# Antibody Fv replacements against a bacterial EthD domain-containing protein

Target, the EthD domain-containing protein: MIKLSILMVRKAGMSYEDFAEHWGTIHAETVAAQPSHKKYIRRYIRNHRTPDVLPGAMQSGLDGIAEIWYDSIEDVKAFFPSPHYRNNVIHDEMTFMDRQKCELIFTTDLKVIS

Starting Fv, heavy and light chains: VH: EVQLQESGPSLVKPSQTLSLTCSVTGDSFTNDVWSWIRKFPGNKLEYMGYIYVTGLTHYHPSLKSRISITRDTSKNQHYLQLSSVTTEDTATYYCANRYQYYWGEGTLVTVSA VL: DIVLTQSPATLSVTPGDSVSLSCRASQSVENRLHWYQQKSHESPRLLIKYASKLASGIPSRFSGSGSGTDFTLSINSVETEDFGMYFCQQRYDTFSTFGGGTKLEIK

In silico complex, binder last:
């Protein structure tokens, strides 16, 4: 099991509220309708930004985090070139995401103290 | 600055297809959702469906067998077709954009023999 | 469908009165509730988005409040141009639904 986290930055000129609505409604429905979504994705969590801050801490410029679990890195490598992702999902992403500022990180669990 | 204008026949006979055009001017349509909404006699509003900038459509389940929404991006137009109409489809029809919150002026379509 | 119930159906007031219009959702829509004004022979005009954000160009006598299932549009000191229909809309789902409207009329 591998997790992909996508660090979300909204498209310039879009309000946060319109971004969050689109991401949680039209985008979610676009992705869920794709056969590749059902084949490769095991869990999908959209983490919306809250207004909370810690005084003195650097505030992130991110608008949220998409967390997506796959069985393996091989499934990730099969998912993103798929026609369903390339032909449908990318076009949606270009309408509400600044894709060049959205960073990706792959993680697994790390046992620090047991 | 966005202007939306509906056009098409104001009278349609039962069993025929209602066809409307929405023309968009005064703004570039690059990342919006184009919706059709109708207002029945008695002020009830119904969200009929949308066409997305990618060409994807989504229709209200009660209309899914009769509705088609299409677009021509080179003309900045989108179109509503509703087949097999009855008198219950008599309404004022609006086009609207989702993220600009603008509505067209609306056009009354009467379905009668 | 998410049902929005607006009350009252009709509200008769004198210019200068302050009023509150209610919209109640059948389930939580978070803050994804918008308010529109529609005068006779005009298209709907956005007043409030996301429950409480005043739309551009709308006078400050209009305000919105609420979250979840219970929402209020308030008009402080009604003016003669404010008479007409008021609708709430949810955009919590991909498909919107609308309330039945409140008619604001001169007493």
């Amino acid at each position: 099991m591998i997790k992909l986290s996508i660090l979300m930055v909204r498209k310039a000129g879009m309000s946060y509220e319109d971004f969050a609505e689109h991401w949680g409604t039209i985008h979610a429905e676009t992705v869920a309708a794709q056969p590749s979504h059902k084949k490769y994705i095991r869990r999908y969590i959209r983490n919306h930004r809250t207004p909370d801050v810690l005084p003195g801490a650097m505030q992130s410029g991110l608008d949220g985090i998409a967390e997506i679990w796959y069985d393996s890195i091989e499934d990730v490598k099969a998912f993103f070139p798929s026609p369903h992702y390339r032909n449908n999902v990318i076009h949606d992403e270009m309408t509400f995401m600044d894709r060049q500022k959205c960073e990706l990180i792959f993680t697994t669990d790390l046992k620090v103290i047991s | 600055e966005v202007q939306l204008q509906e056009s098409g026949p104001s009278l349609v006979k039962p069993s025929q297809t209602l066809s409307l055009t929405c023309s968009v001017t005064g703004d570039s349509f690059t990342n919006d959702v184009w919706s059709w909404i109708r207002k029945f006699p008695g002020n009830k509003l119904e969200y009929m469906g949308y066409i997305y900038v990618t060409g994807l459509t989504h229709y209200h389940p009660s209309l899914k067998s009769r509705i088609s929404i299409t677009r021509d991006t080179s003309k900045n137009q989108h179109y509503l077709q509703l087949s097999s109409v009855t008198t219950e489809d008599t309404a004022t029809y609006y086009c609207a954009n989702r993220y600009q919150y603008y509505w067209g002026e609306g056009t009354l379509v009467t379905v009668s023999a | 469908d998410i049902v929005l119930t607006q009350s009252p159906a009709t509200l008769s007031v004198t210019p200068g009165d302050s009023v509150s219009l209610s919209c109640r959702a059948s389930q939580s829509v978070e803050n994804r509730l918008h308010w529109y004004q529609q005068k006779s022979h005009e298209s709907p005009r956005l007043l409030i988005k996301y429950a409480s954000k005043l739309a551009s160009g709308i006078p400050s006598r209009f305000s919105g409040s609420g979250s979840g299932t219970d929402f209020t549009l308030s008009i402080n000191s009604v003016e003669t141009e404010d008479f007409g229909m008021y609708f709430c809309q949810q955009r919590y789902d991909t498909f919107s639904t609308f309330g039945g409207g409140t008619k604001l009329e001169i007493k």

The site was a largely helical surface, with acidic E17, D18, E21, E29 and D92 around H22, I26 and T95. Binder residues are labelled heavy or light and numbered sequentially along each chain; unlabelled residues are the target's. Each variant was compared with the template, the best design up to that point. All structures and binding outcomes were predicted by computer, and none was measured.

## 1. Heavy 52, 99 and 101, light 94

The replacements were heavy Y to K at position 52, heavy Y to R at 99 and 101, and light T to L at 94. Heavy Y52 had hydrogen-bonded to H22, D92 and T95, heavy Y99 to H22, heavy Y101 to D18, and light T94 to E29.

Predicted binding improved greatly, and this variant became the template. Heavy K52 formed a salt bridge with D92, as did heavy R99 with D18 and E21. Light L94 lay against T25, I26 and E29, while heavy R101 made no lasting contact. Positive charge probably suited the acidic surface, and leucine the nonpolar I26, but their shares could not be separated.

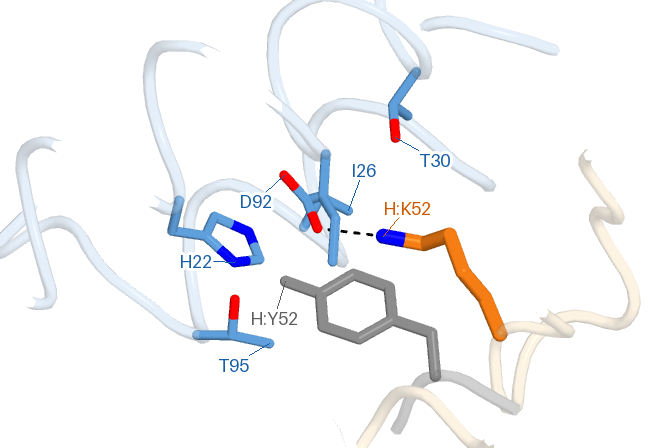
Heavy Y to K at 52 beside H22, I26, D92 and T95, with the old side chain gray, the new one orange and target residues blue. Throughout, dashed lines are the polar contacts of just the one model drawn; the text goes by what most predictions agree on, which may be fewer bonds.

## 2. Heavy 99

Heavy R to K at position 99 replaced the arginine bridging D18 and E21.

The replacement was neutral for predicted binding and was not kept. Lysine retained only the E21 salt bridge, suggesting that either positive side chain could serve.

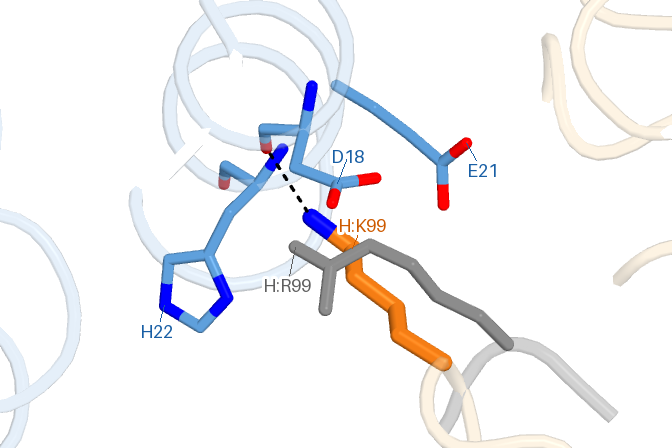
Heavy R to K at 99, near D18, E21 and H22.

## 3. Heavy 50, 98 and 99, light 32

This variant combined heavy Y to F at position 50, R to S at 98 and R to Q at 99 with light R to K at 32. Heavy Y50 had touched I26, heavy R98 H22 and I26, and heavy R99 D18 and E21; light R32 had only grazed the target.

Predicted recognition deteriorated sharply, and the variant was dropped. It could not be placed reliably on the target. Losing positive charge beside an acidic helix was a plausible cause, though no replacement was isolated.

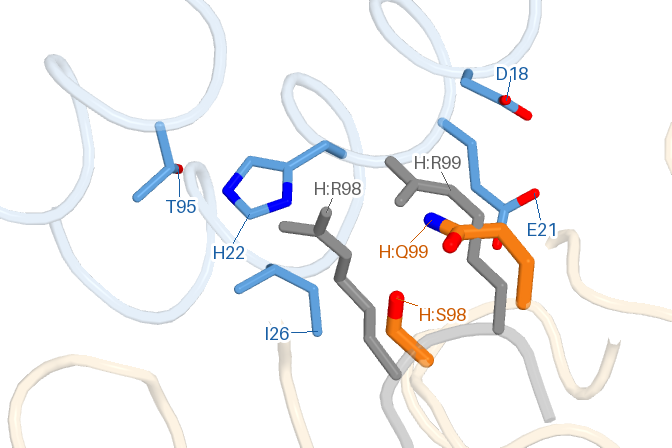
Heavy R to S at 98 and R to Q at 99, with D18, E21, H22 and I26.

## 4. Heavy 56

Heavy L to R at position 56 changed a leucine resting on T30 and H84.

Grafting it onto the template loosened the modelled grip, so leucine stayed. The arginine touched A33 and paired with E29, as did heavy K52, while heavy D32 lost T95. The new salt bridges apparently did not repay the contacts given up.

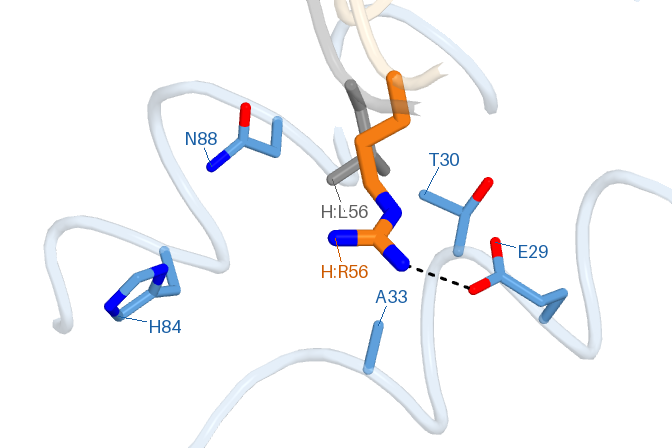
Heavy L to R at 56, among E29, T30, A33 and H84.

## 5. Heavy 58

Heavy H to S at position 58 removed a histidine that packed against E29 and hydrogen-bonded to it.

Predicted binding improved, making this the template. Serine scarcely reached E29, and heavy L56 shifted from H84 to N88. The contacts did not clearly explain the gain; a smaller side chain may have eased crowding.

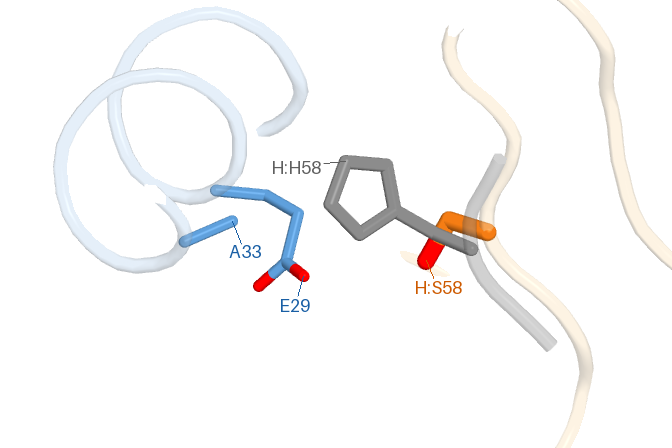
Heavy H to S at 58, beside E29 and A33.

## 6. Heavy 50 and 56

Heavy Y to E at position 50 accompanied heavy L to M at 56. The old residues had touched I26 and N88, respectively.

The pair was a large setback for predicted binding and was discarded. Methionine lay on T30 and A33, and the glutamate sat close to E29. Repulsion between those acids was a likely contributor, although methionine's part remained unknown.

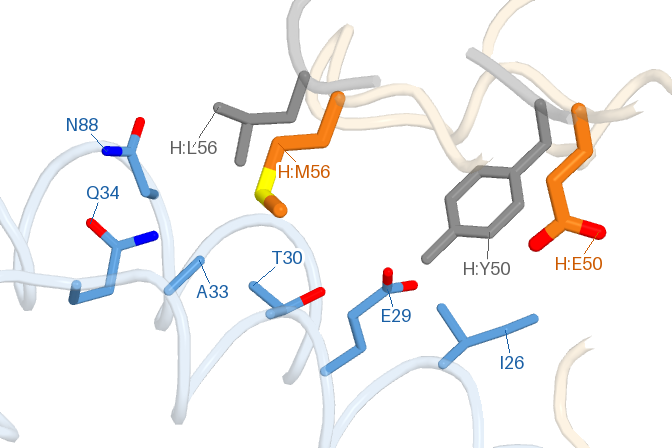
Heavy Y to E at 50 and L to M at 56, with I26, E29, T30 and A33.

## 7. Light 94

Light L to I at position 94 reshaped the side chain covering T25, I26 and E29.

Modelled recognition fell steeply, and leucine was retained. Isoleucine lost I26, and heavy K52 traded its D92 salt bridge for one with E29. Branching nearer the backbone probably spoiled the fit, despite equal size and similar hydrophobicity.

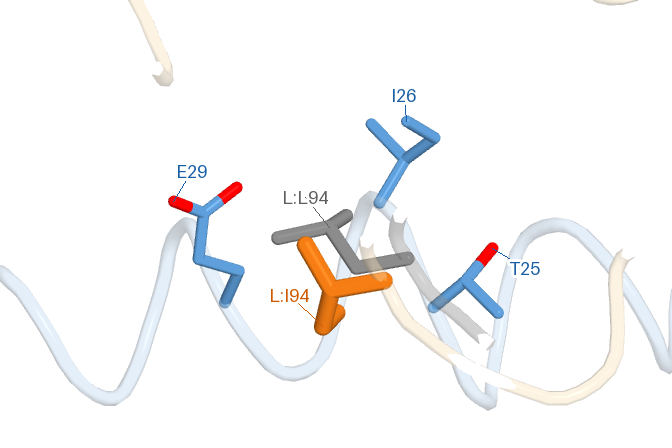
Light L to I at 94, against T25, I26 and E29.

## 8. Light 32 and 96

Light R to F at position 32 came with light S to L at 96. The arginine had only brushed A20, E21 and H48, and the serine had no stable target contact.

Together they tightened the predicted grip and were carried into the template. Light F32 packed against A20 and E21, and light Y50 gained packing on E21. Light L96 stayed clear of the target. The new ring offered the more direct explanation, but an indirect effect of leucine was possible.

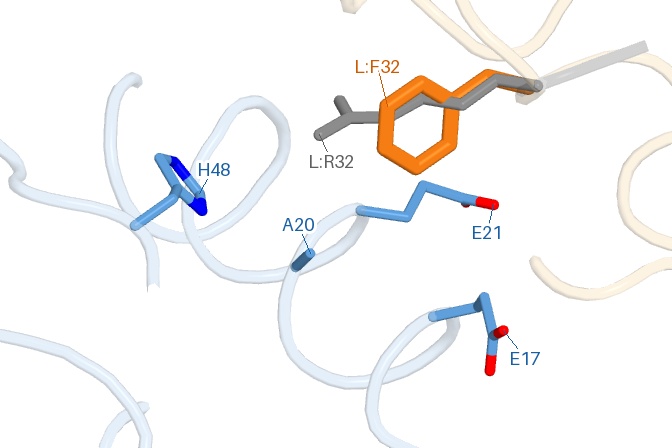
Light R to F at 32, near A20, E21 and H48.

## 9. Light 92

Light Y to L at position 92 replaced a tyrosine that just skimmed T25.

Computed binding was essentially unchanged, as was the template. Leucine was equally marginal, suggesting that this position contributed little.

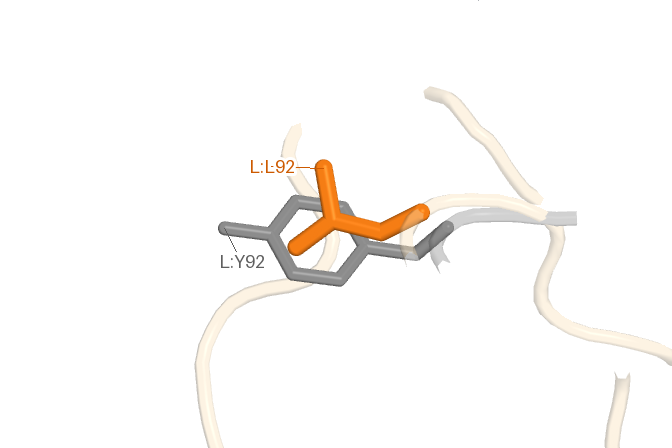
Light Y to L at 92, with no target residue near enough to draw.

## 10. Heavy 98

Heavy R to W at position 98 altered a residue lying against I26.

This was a major setback in the prediction, and arginine stayed. Tryptophan touched E21, T25 and I26, but light Y50 lost its hydrogen bond to E21. The rigid ring may have displaced neighbors, and its lack of charge may also have mattered, as with serine in variant 3.

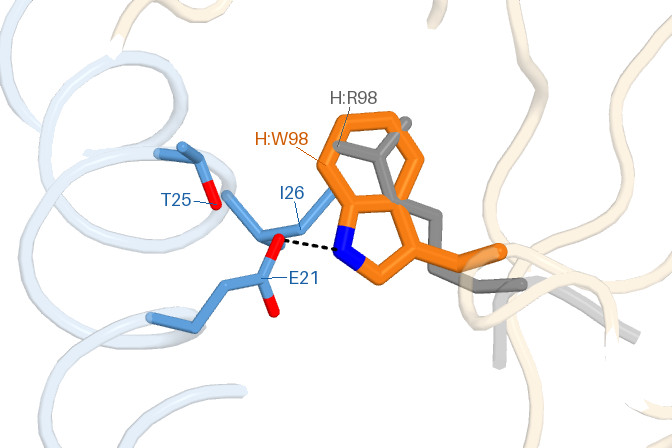
Heavy R to W at 98, with E21, T25 and I26.

## 11. Light 50 and 91

Light Y to P at position 50 was paired with light R to E at 91. The tyrosine had covered E17, D18 and E21, hydrogen-bonding to D18 and E21; the arginine had formed a salt bridge with E21.

Predicted recognition deteriorated badly, and neither was kept. No dependable binding arrangement emerged. Proline removed the ring and hydroxyl, while glutamate reversed a charge facing E21; either could have been responsible.

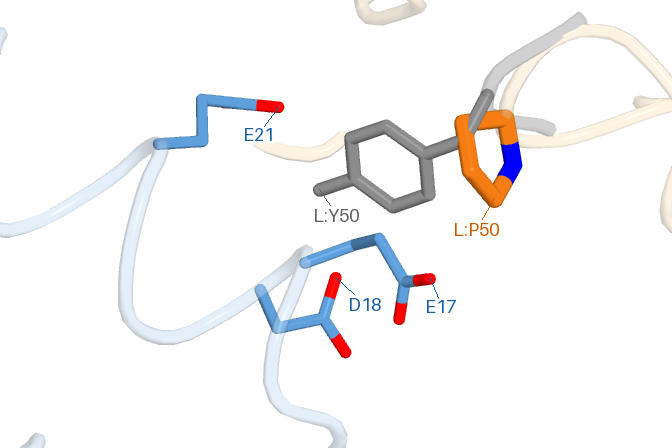
Light Y to P at 50, overlaid on the template's pose beside E17, D18 and E21.

## 12. Heavy 56

Heavy L to Y at position 56 replaced a leucine that now touched T30, H84 and N88.

The modelled grip stayed about the same, so the template stood. Tyrosine kept N88 and hydrogen-bonded to E29. The position apparently tolerated a large uncharged ring better than it had arginine.

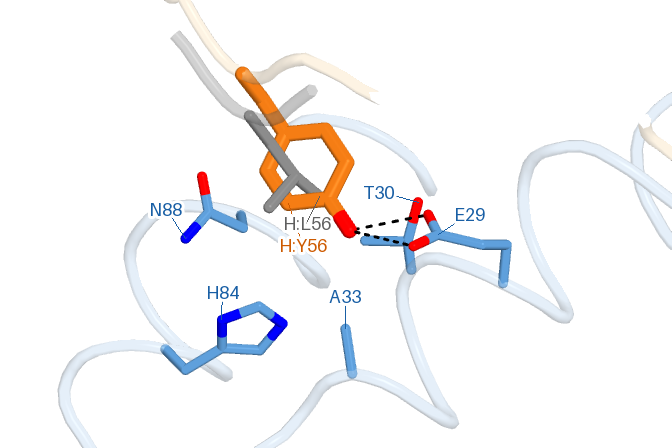
Heavy L to Y at 56, among E29, T30, H84 and N88.

## 13. Heavy 32 and 33, light 32 and 94

The replacements were heavy D to E at position 32, heavy V to T at 33, light F to L at 32 and light L to V at 94. Heavy D32 had touched T95 near the like-charged D92, heavy V33 I26, light F32 A20 and E21, and light L94 T25, I26 and E29.

Predicted binding weakened greatly, and all were dropped. Both heavy residues lost steady contact, light L32 kept only E21, and light V94 only T25. Thinner packing, especially around I26, was a likely shared cause.

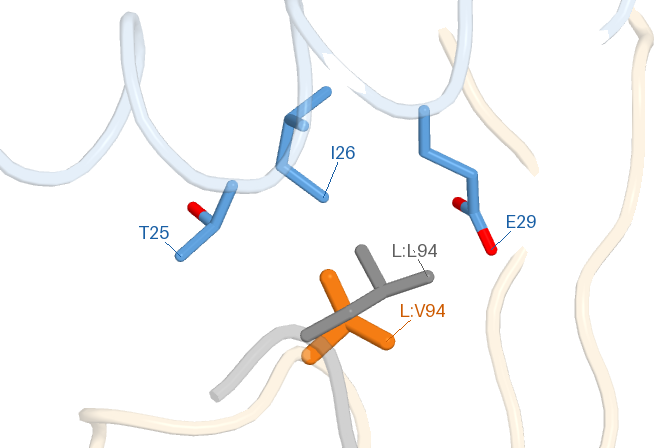
Light L to V at 94, with T25, I26 and E29.

## 14. Heavy 50, light 94

Heavy Y to I at position 50 joined light L to Q at 94. Both old residues had touched I26, the leucine also meeting T25 and E29.

The combination was a severe setback for computed binding and was not adopted. Isoleucine hardly reached I26, glutamine touched only E29, and heavy V33 also left I26. Uncovering that nonpolar side chain probably hurt, though neither replacement was tested alone.

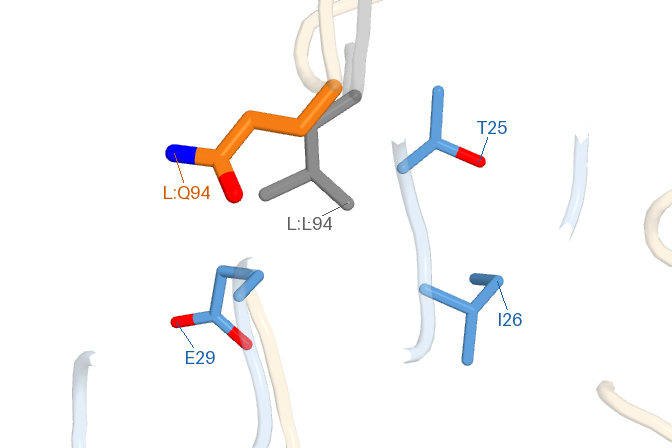
Light L to Q at 94, beside T25, I26 and E29.

## 15. Light 34

Light H to F at position 34 changed a residue in only faint contact with E21.

Predicted recognition dropped markedly, so histidine remained. Phenylalanine made no stable target contact, and E21 lost its hydrogen bond with light Y50 and its salt bridge with light R91. Histidine may have supported that polar network from behind.

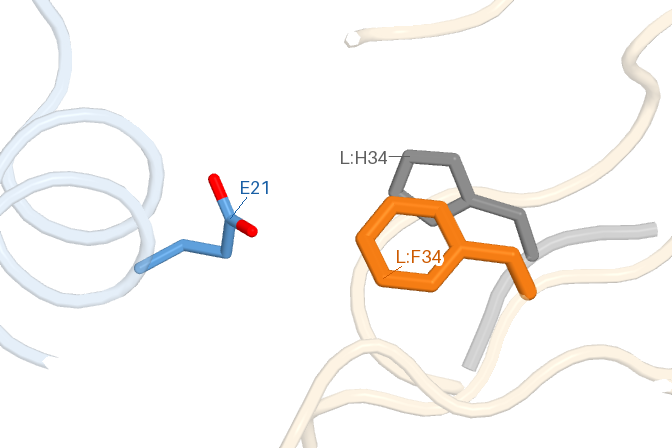
Light H to F at 34, near E21.

## 16. Light 50

Light Y to G at position 50 removed the side chain spanning E17, D18 and E21.

This greatly loosened the predicted grip and was not kept. The variant had no trustworthy placement on the target. With light R91 intact this time, the result pointed to the tyrosine itself, probably through its packing and hydrogen bonds.

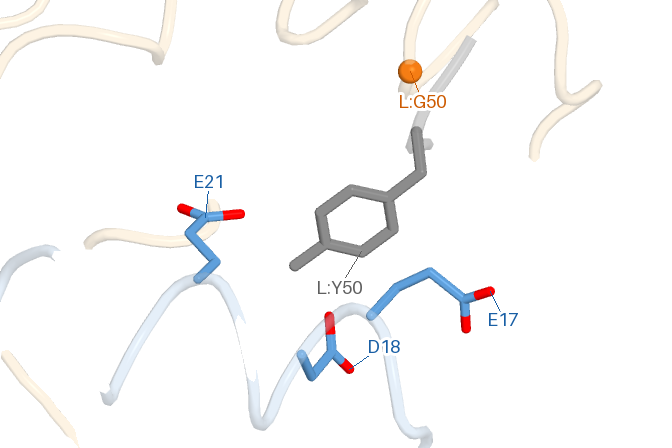
Light Y to G at 50, with E17, D18 and E21.

## Final design

Variant 8 was the best overall, with a confidently modelled interface and far better predicted binding than the start. It carried heavy K52, S58, R99 and R101, and light F32, L94 and L96.

Final sequence: VH: EVQLQESGPSLVKPSQTLSLTCSVTGDSFTNDVWSWIRKFPGNKLEYMGYIKVTGLTSYHPSLKSRISITRDTSKNQHYLQLSSVTTEDTATYYCANRRQRYWGEGTLVTVSA VL: DIVLTQSPATLSVTPGDSVSLSCRASQSVENFLHWYQQKSHESPRLLIKYASKLASGIPSRFSGSGSGTDFTLSINSVETEDFGMYFCQQRYDLFLTFGGGTKLEIK

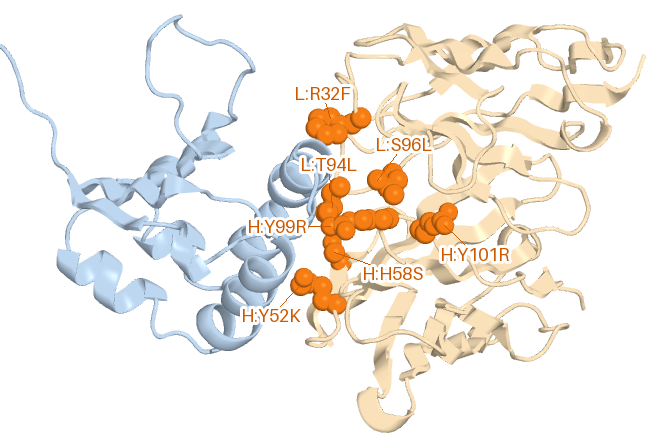
The final complex, with the target pale blue, the binder pale orange and side chains that differ from the start as orange spheres.

## What the target wanted

Along E17, D18 and E21, the predictions favored tyrosine at light 50, supported by histidine at light 34 and surrounded by positive side chains: light K53 and R91, heavy R98, and arginine or lysine at heavy 99. Light F32 added packing, though it was gained only in combination.

Around I26 they favored close packing by light L94 and heavy V33, Y50 and R98, with leucine clearly preferred to isoleucine at light 94. Elsewhere they favored heavy K52 paired with D92, leucine or tyrosine at heavy 56, and a small serine at heavy 58.

They argued against tryptophan at heavy 98, arginine at heavy 56, phenylalanine at light 34 and, less certainly, new acids facing E21 or E29. Extra bonds to E29 were a poor guide, since several variants gained them while losing predicted affinity.